The starting design is a 113-residue nanobody (VHH) that lies across the strands of its target, an MmpS family transport accessory protein from Sphingobacterium. All structures and outcomes here are a model's predictions, plausible but never measured.

Target sequence: MKNLRNLSLILLSLTFTLSSCSKDDEPTPGSETKEVQYKIIGSTGVNISTIVYYDGDTPVSKTGNFGSEWTSEAKISTKTPMISANGMGPNDNSTLKAQIIVDGKVVKESAASTGKILQTNVSLF

Starting design: EVQLVESGGGVVQPGGSLRLSCVASRIEFGLFFMAWYRQTPGNQRDWLATIVIGAPTKYADSVKGRFTVSRDNAKNTVYLQMNSLRPEDTALYYCRDMMNQYWGQGTLVTVSS

Folding the sequences together gives this model.
């Protein structure tokens, strides 16, 4: 069953051809629409100031004083699941990281950035 | 402080091409998350294209296949190559640094015969 994963892809590929939807004509991983939630996590005293992510194919930028933790609405539909954020920490040991959540589970998490000036990003592609 | 300066706008006939430049000054880490927008009078700025380090470029449907975004890190510059221009592409074009919330002043593109 070397093609069990490919069997599922073949069935999806057959479904694509049967639907005659050529709108997604590139069979690239990550080209499918996903429903995700994003989370940005800073250590104590970090202020998250800018958050940029995709909603659909359009980038969304939020600016403000979001504190040390920010979570998006529960379902964001996009073909380009990614999020980036900036923050400022009170000391050199401050951290900032990002998560992508699918069906209530963290499926990807960035390595924590460290310092007083913080930037993080994570993607599923 | 980051400053963004767009250039390359002008008057061009339908079907023509222009290349816009967005030069950033005082950037220490390069242009991580940059976008192009355009604005017609009385309307909000419309997103056109995004270029992000480590991610696929993305385009609005209205310009996909005609416009291409690229970058030159050595010059701290992002480009918008606009081909097959139409009269409805007439607008003020802006670049935006999405992570630092900077906009350029805009460069005017007029597509008319």
């Amino acid at each position: 069953m070397k093609n069990l994963r490919n069997l599922s892809l073949i069935l999806l590929s057959l479904t694509f051809t049967l639907s005659s939807c050529s709108k997604d004509d590139e069979p690239t991983p990550g080209s499918e629409t996903k429903e995700v939630q994003y989370k940005i996590i800073g250590s104590t005293g970090v202020n998250i100031s800018t958050i940029v992510y995709y909603d659909g194919d359009t980038p969304v930028s939020k600016t403000g004083n979001f504190g040390s933790e920010w979570t998006s609405e529960a379902k964001i539909s996009t073909k380009t699941p990614m999020i980036s954020a900036n923050g400022m920490g009170p000391n050199d040991n401050s951290t900032l990281k990002a998560q992508i959540i699918v069906d209530g589970k963290v499926v990807k998490e960035s390595a924590a950035s460290t310092g007083k000036i913080l930037q993080t990003n994570v993607s599923l592609f | 402080e980051v400053q963004l300066v767009e250039s390359g706008g002008g008057v061009v006939q339908p079907g023509g091409s222009l290349r816009l430049s967005c030069v950033a000054s005082r950037i220490e880490f390069g242009l991580f998350f940059m976008a192009w927008y355009r604005q017609t009078p009385g309307n909000q700025r419309d997103w056109l294209a995004t270029i992000v380090i480590g991610a696929p470029t993305k385009y609005a449907d209205s310009v996909k296949g005609r416009f291409t975004v690229s970058r030159d890190n050595a010059k701290n510059t992002v480009y918008l190559q606009m081909n097959s221009l139409r009269p409805e592409d007439t607008a003020l074009y802006y670049c935006r640094d999405m992570m630092n919330q900077y906009w350029g002043q805009g460069t005017l593109v007029t597509v008319s015969s």

Numbering is sequential along each chain, not an antibody scheme, and all changes are in the binder. From CDR1, F32 rests on target N121 and F33 on target V52 and P59. Framework W47 covers target T58 and P59. In CDR2, V52 meets target M82 and P56 meets target F125, while K58 lies along target Y54, forms a salt bridge with D57 and hydrogen-bonds to T80.

In CDR3, M98 also sits on target V52 and P59. M99 reaches target V52, S84, A85, N86 and Q119, with a backbone hydrogen bond to N86. Binder Q101 hydrogen-bonds to target S61 and leans on T63.

Round 1 makes F29Y in CDR1: probably a neutral change. The phenylalanine has no lasting contact, whereas the tyrosine lies against target I117 and Q119, and binder T50 gains a hydrogen bond to target Y54. These additions bring no clear benefit, and the starting design stays.

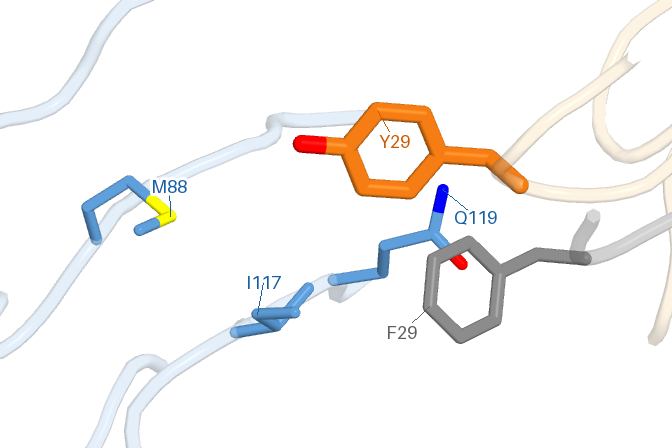
F29Y near target M88, I117 and Q119, with the old binder laid onto the new pose (old side chain gray, new orange, target residues blue). The close-ups each come from a single predicted structure, whose polar contacts are dashed; the text follows the consensus of the predictions, so the two can differ.

In the M98E+Q101E variant of round 2, predicted recognition of the target is poorer. The model cannot place this binder reliably. Both changes put acids in CDR3, one replacing a methionine on nonpolar target V52 and P59, the other a glutamine bonded to target S61. Burying a charge at 98 is a plausible cost, though neither change is tested alone.

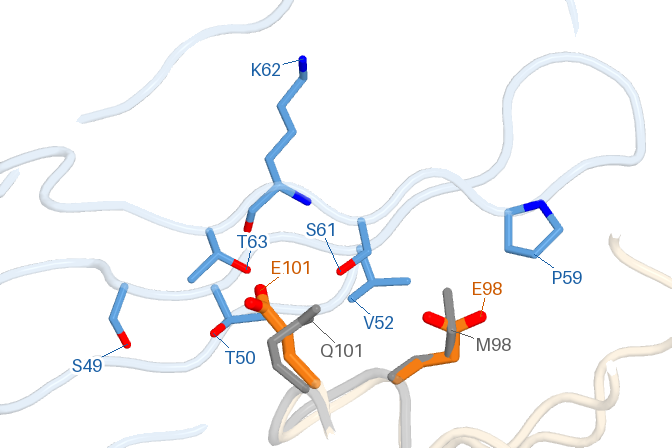
M98E+Q101E laid onto the earlier pose, near target V52, P59, S61 and T63.

For round 3, our calculations indicate that P56W disfavors complex formation. The CDR2 proline rests on target F125, and with tryptophan no dependable pose emerges. The indole may be too large for the site, or the loop may need proline's restricted backbone.

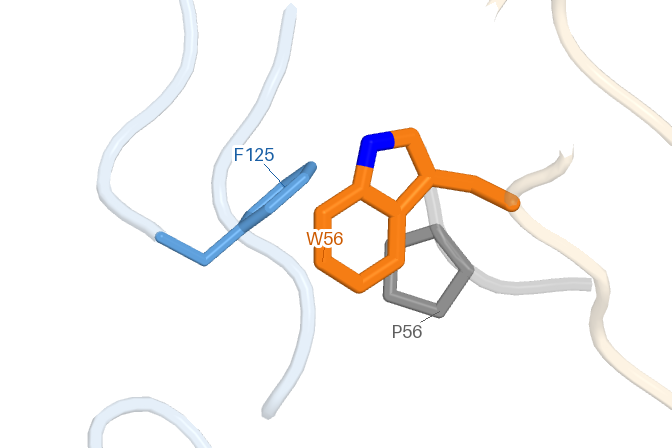
P56W laid onto the earlier pose, beside target F125.

Round 4 tries P56F+R96T, which per the model probably lowers affinity. Another aromatic ring replaces the proline on target F125, while CDR3 loses an arginine that only grazes target S61. Placement is again uncertain. This fits a preference for proline at 56, but R96T could contribute.

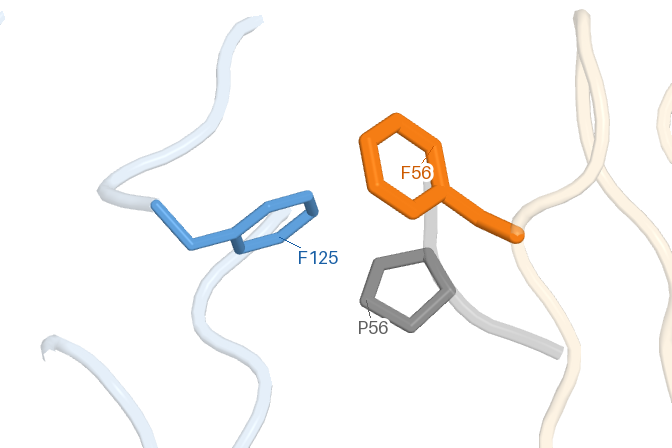
P56F laid onto the earlier pose, beside target F125.

Round 5 makes F33R: probably a worse binder. The CDR1 phenyl ring covers target V52 and P59, and the arginine variant has no settled pose. Those nonpolar side chains presumably offer a charged group nothing in return for the water it must shed.

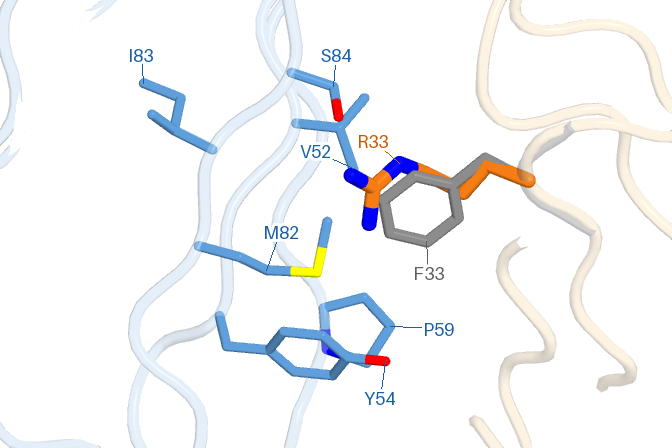
F33R laid onto the earlier pose, among target V52, Y54, P59 and M82.

In round 6's F33G variant, modelled recognition is poorer. Glycine removes the side chain that covers target V52 and P59, and the binder's position becomes doubtful. Since both arginine and glycine fall short, the ring's packing itself seems to matter.

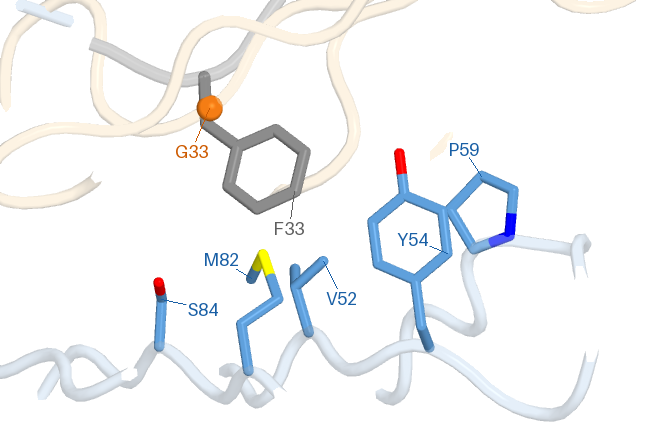
F33G with target V52, Y54, P59, M82 and S84.

In round 7, our calculations indicate that T50S favors complex formation. Threonine and serine at this CDR2 position both only brush target Y54 and P59, so the contacts do not explain the gain. Dropping a methyl group while keeping the hydroxyl may ease the local fit. The T50S variant becomes the best design so far.

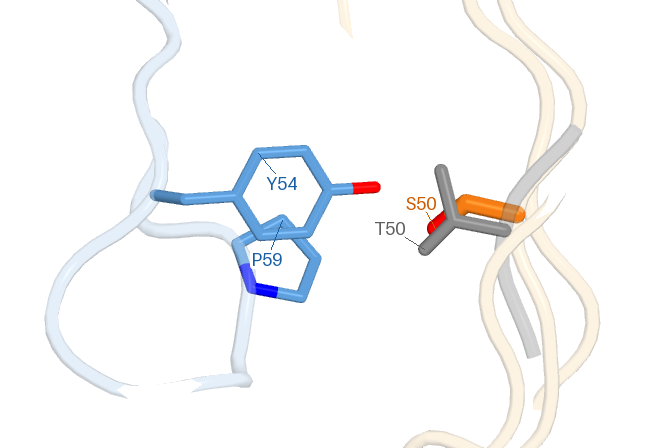
T50S beside target Y54 and P59.

Round 8 adds G54Y+R96Y, which per the model probably lowers affinity sharply. Binder G54 in CDR2 skims target S123 and F125, and binder R96 skims target S61. With two tyrosines there is no trustworthy pose. The loop may need a backbone shape that glycine allows, or either ring may lack room.

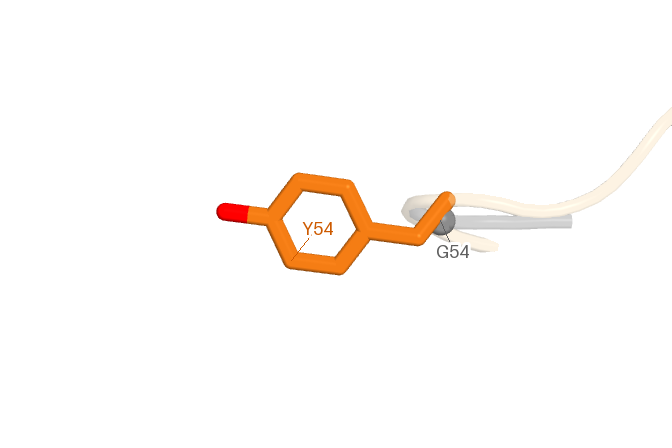
Binder G54Y laid onto the earlier pose, with no target residue close enough to draw.

Round 9 makes E28Y+A55V: probably a much better binder. In CDR1, a glutamate with no stable contact becomes a tyrosine resting on target I117. In CDR2, alanine touches only target F125, while valine reaches M82 as well. Binder P56 also picks up target P29.

Some contacts go: binder F32 leaves target Q119, and the backbones of binder M98 and M99 lose hydrogen bonds to target S61 and T50, respectively. Added hydrophobic packing at two separate patches probably outweighs these losses, although this round cannot divide the credit. Both changes join T50S in the best design so far.

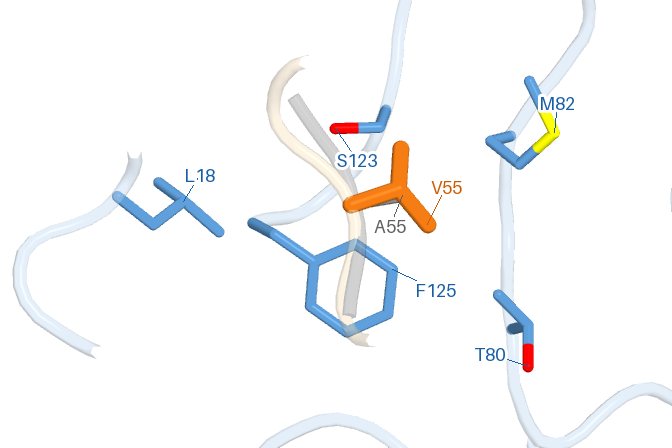
A55V near target T80, M82, S123 and F125, with the old binder laid onto the new pose.

In the M98V+Q101T variant of round 10, predicted recognition is far poorer. Valine still meets target V52, but threonine hardly reaches target S61 and T63, losing glutamine's hydrogen bond to S61. The binder shifts. Its F29 and F32 gain contacts around target N86 and Q119, while its F33 and V55 leave target M82 and its P56 leaves target P29. Two shorter, β-branched residues may keep CDR3 from seating the other loops as before.

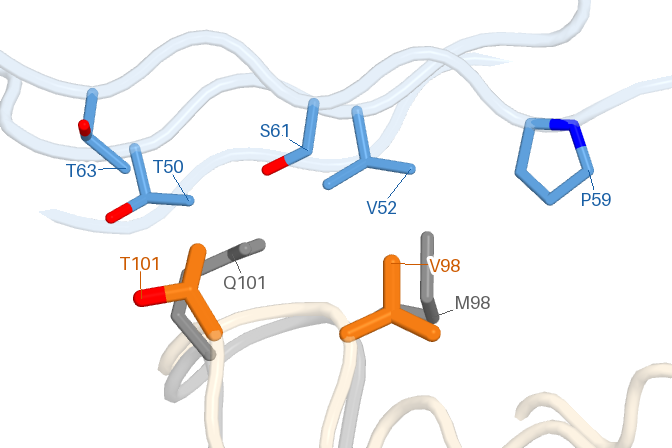
M98V+Q101T with target V52, P59, S61 and T63.

For round 11, our calculations indicate that Y28R+F33L strongly disfavors complex formation. Arginine keeps the contact with target I117. Binder F33 by now spans target V52, Y54, P59 and M82, of which leucine holds only V52 and M82. That reduced coverage fits the earlier results at 33, but arginine may also be a poorer partner for isoleucine than tyrosine is.

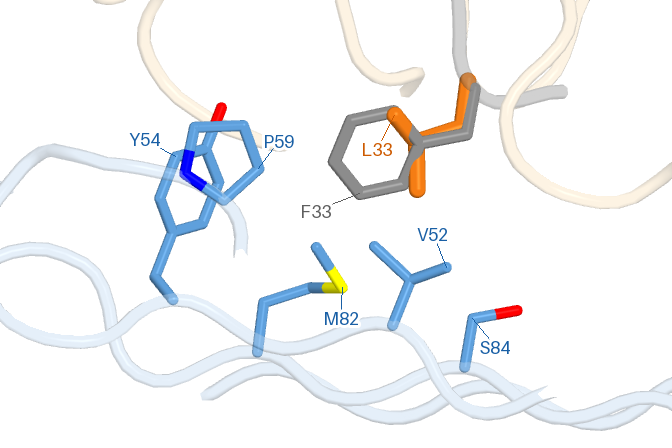
F33L among target V52, Y54, P59 and M82.

Round 12 tries I53T+Q101W, which per the model probably leaves affinity about the same. Neither residue at CDR2 position 53 engages the target consistently. Tryptophan at 101 stays against target T63 but gives up the hydrogen bond to S61, suggesting that this bond is dispensable or that the larger ring compensates. Neither change is kept.

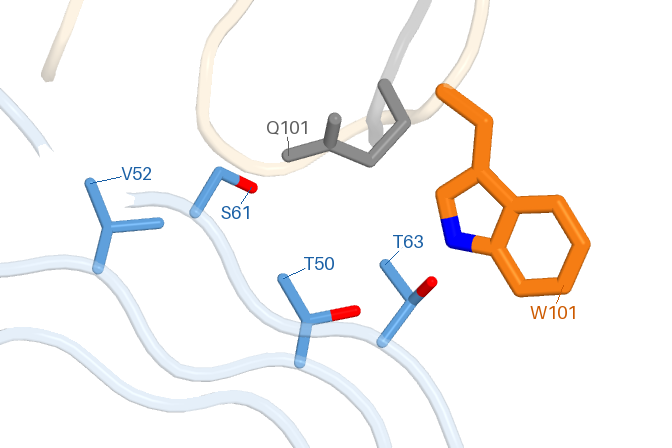
Q101W near target T50, V52, S61 and T63.

Round 13 makes F32T+K58R: probably a better binder. In CDR1, a ring resting on target N121 gives way to a threonine that touches and hydrogen-bonds to target Q119. In CDR2, arginine keeps lysine's packing against target Y54 and T80, but trades the salt bridge with target D57 for hydrogen bonds to T80 and the K79 backbone. Binder M98 regains its backbone bond to target S61, and binder P56 loses target P29.

Well-placed hydrogen bonds may be worth more here than the charge pair, and arginine's guanidinium can donate several at once. The separate contributions are unknown, and both changes are carried forward.

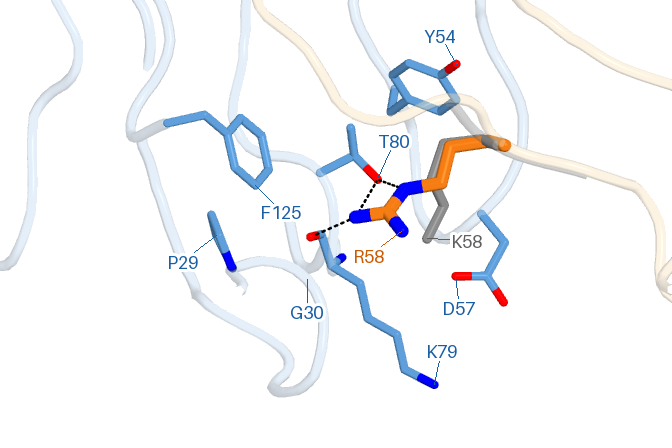
K58R with target Y54, D57, K79 and T80.

In round 14's Y28T variant, computed recognition is poorer. Threonine loses the tyrosine's contact with target I117, and binder T32 no longer nestles against target Q119. This single change supports a real role for Y28, probably because a large side chain is needed to reach the isoleucine.

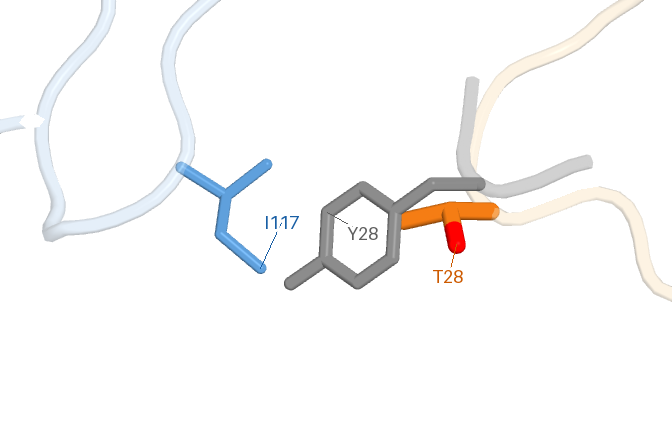
Y28T beside target I117.

In round 15, our calculations indicate that V55Y+Q101H strongly disfavors complex formation. Histidine, like glutamine, lies on target T63. Tyrosine at 55 keeps target M82 but exchanges F125 for N121 and S123. Binder F29 loses target L118, binder F33 loses target M82, and binder R58 loses its bond to the target K79 backbone. Excess bulk at 55 could explain this spreading disruption, though Q101H is not ruled out.

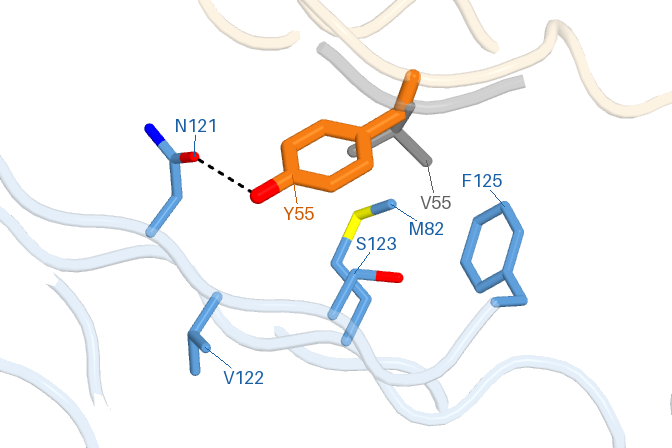
V55Y near target M82, N121, S123 and F125, with the old binder laid onto the new pose.

Round 16 tries T32V+S50Y, which per the model probably lowers affinity greatly. In the best design so far, T32 hydrogen-bonds to target Q119 and S50 to target Y54. The variant cannot be positioned with confidence. Valine resembles threonine but lacks its hydroxyl, and tyrosine is much bulkier than serine, so either change could undo a close polar contact.

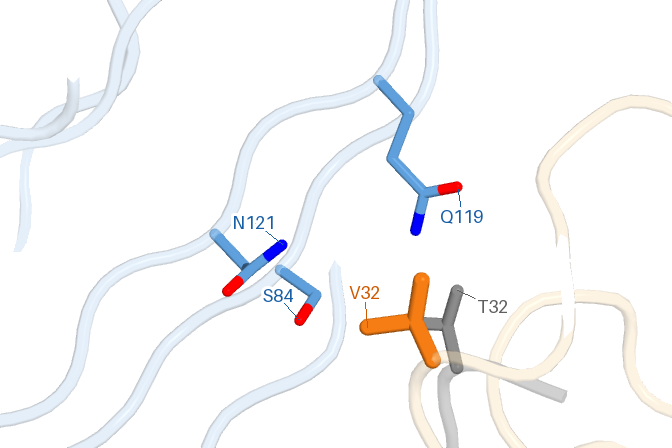
T32V with target S84, Q119 and N121.

Round 17 makes P56S+R96L: probably a much worse binder. Serine loses proline's contact with target F125, and leucine loses arginine's faint one with target S61. The pose moves, bringing binder W47 against target D57 and breaking the backbone bond from binder M98 to target S61. Small and large replacements at 56 have now accompanied losses, which points to proline's shape or rigidity, although R96L may share the cost.

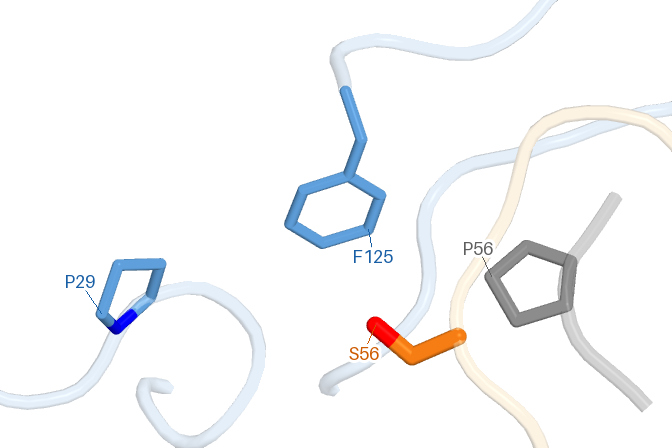
P56S near target P29 and F125.

In the V55L variant of round 18, predicted recognition is far poorer. Like tyrosine, leucine keeps target M82 but leaves F125 for N121 and S123. CDR1 contacts rearrange too: Y28 loses target I117, T32 loses its bond to target Q119, and F29 trades target L118 for N86, M88 and a backbone bond to Q119. Both side chains are hydrophobic, so the site appears to select for valine's size and branching.

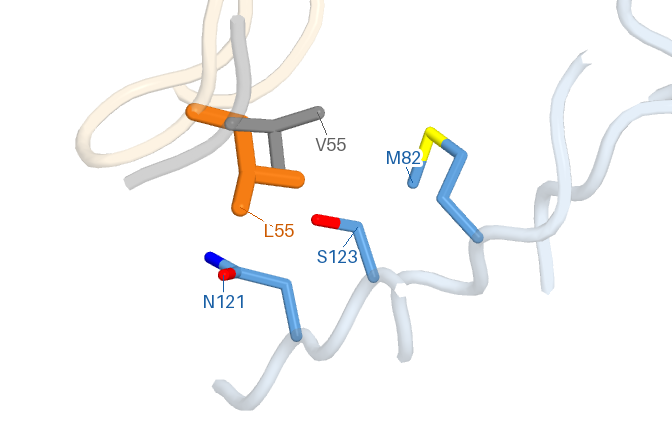
V55L near target M82, N121 and S123, with the old binder laid onto the new pose.

For round 19, our calculations indicate that S50K+R96H strongly disfavors complex formation. A long, charged lysine replaces the serine bonded to target Y54, histidine replaces the arginine near target S61, and no reliable pose results. Crowding at 50 would fit both T50S and S50Y. However, every variant that replaces R96 also fares worse, always alongside another change, so its role remains open.

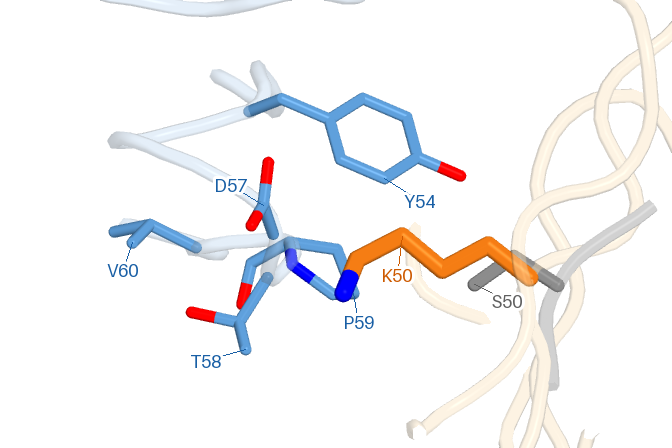
S50K laid onto the earlier pose, near target Y54, D57, T58 and P59.

The best design overall comes from round 13 and carries E28Y+F32T+T50S+A55V+K58R. It is predicted to bind far better than the starting design, and its interface is modelled with confidence.

Final design: EVQLVESGGGVVQPGGSLRLSCVASRIYFGLTFMAWYRQTPGNQRDWLASIVIGVPTRYADSVKGRFTVSRDNAKNTVYLQMNSLRPEDTALYYCRDMMNQYWGQGTLVTVSS

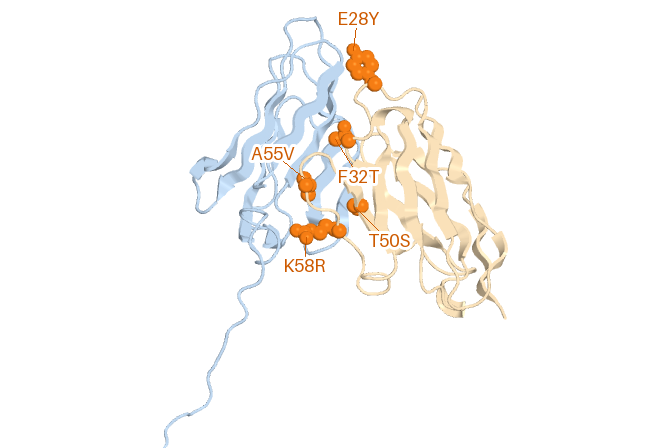
The whole final complex, with the target pale blue, the binder pale orange and the side chains that differ from the start as orange spheres.

For this target, the predictions favor a hydrophobic center built around an aromatic binder F33, which covers target V52, Y54, P59 and M82. Binder W47, M98 and M99 extend that surface, and the CDR3 backbone hydrogen-bonds to target S61, T50 and N86. W47 and M99 are never varied, so their importance rests on contacts alone. Around this center, the model prefers binder Y28 on target I117, with binder F29 alongside, a compact valine at 55 between target M82 and F125, and proline at 56 against F125.

The favored polar contacts come from a small serine at 50 bonded to target Y54 and, introduced together, threonine at 32 bonded to target Q119 and arginine at 58 bonded to target K79 and T80. Binder position 101 seems to allow some variety if it still reaches target T63. The predictions argue against removing the ring at 33, shortening 28, enlarging 50 or 55, replacing P56, or pairing acids or short branched residues at 98 and 101. Binder G54 and R96 are best left in place until each is tested alone.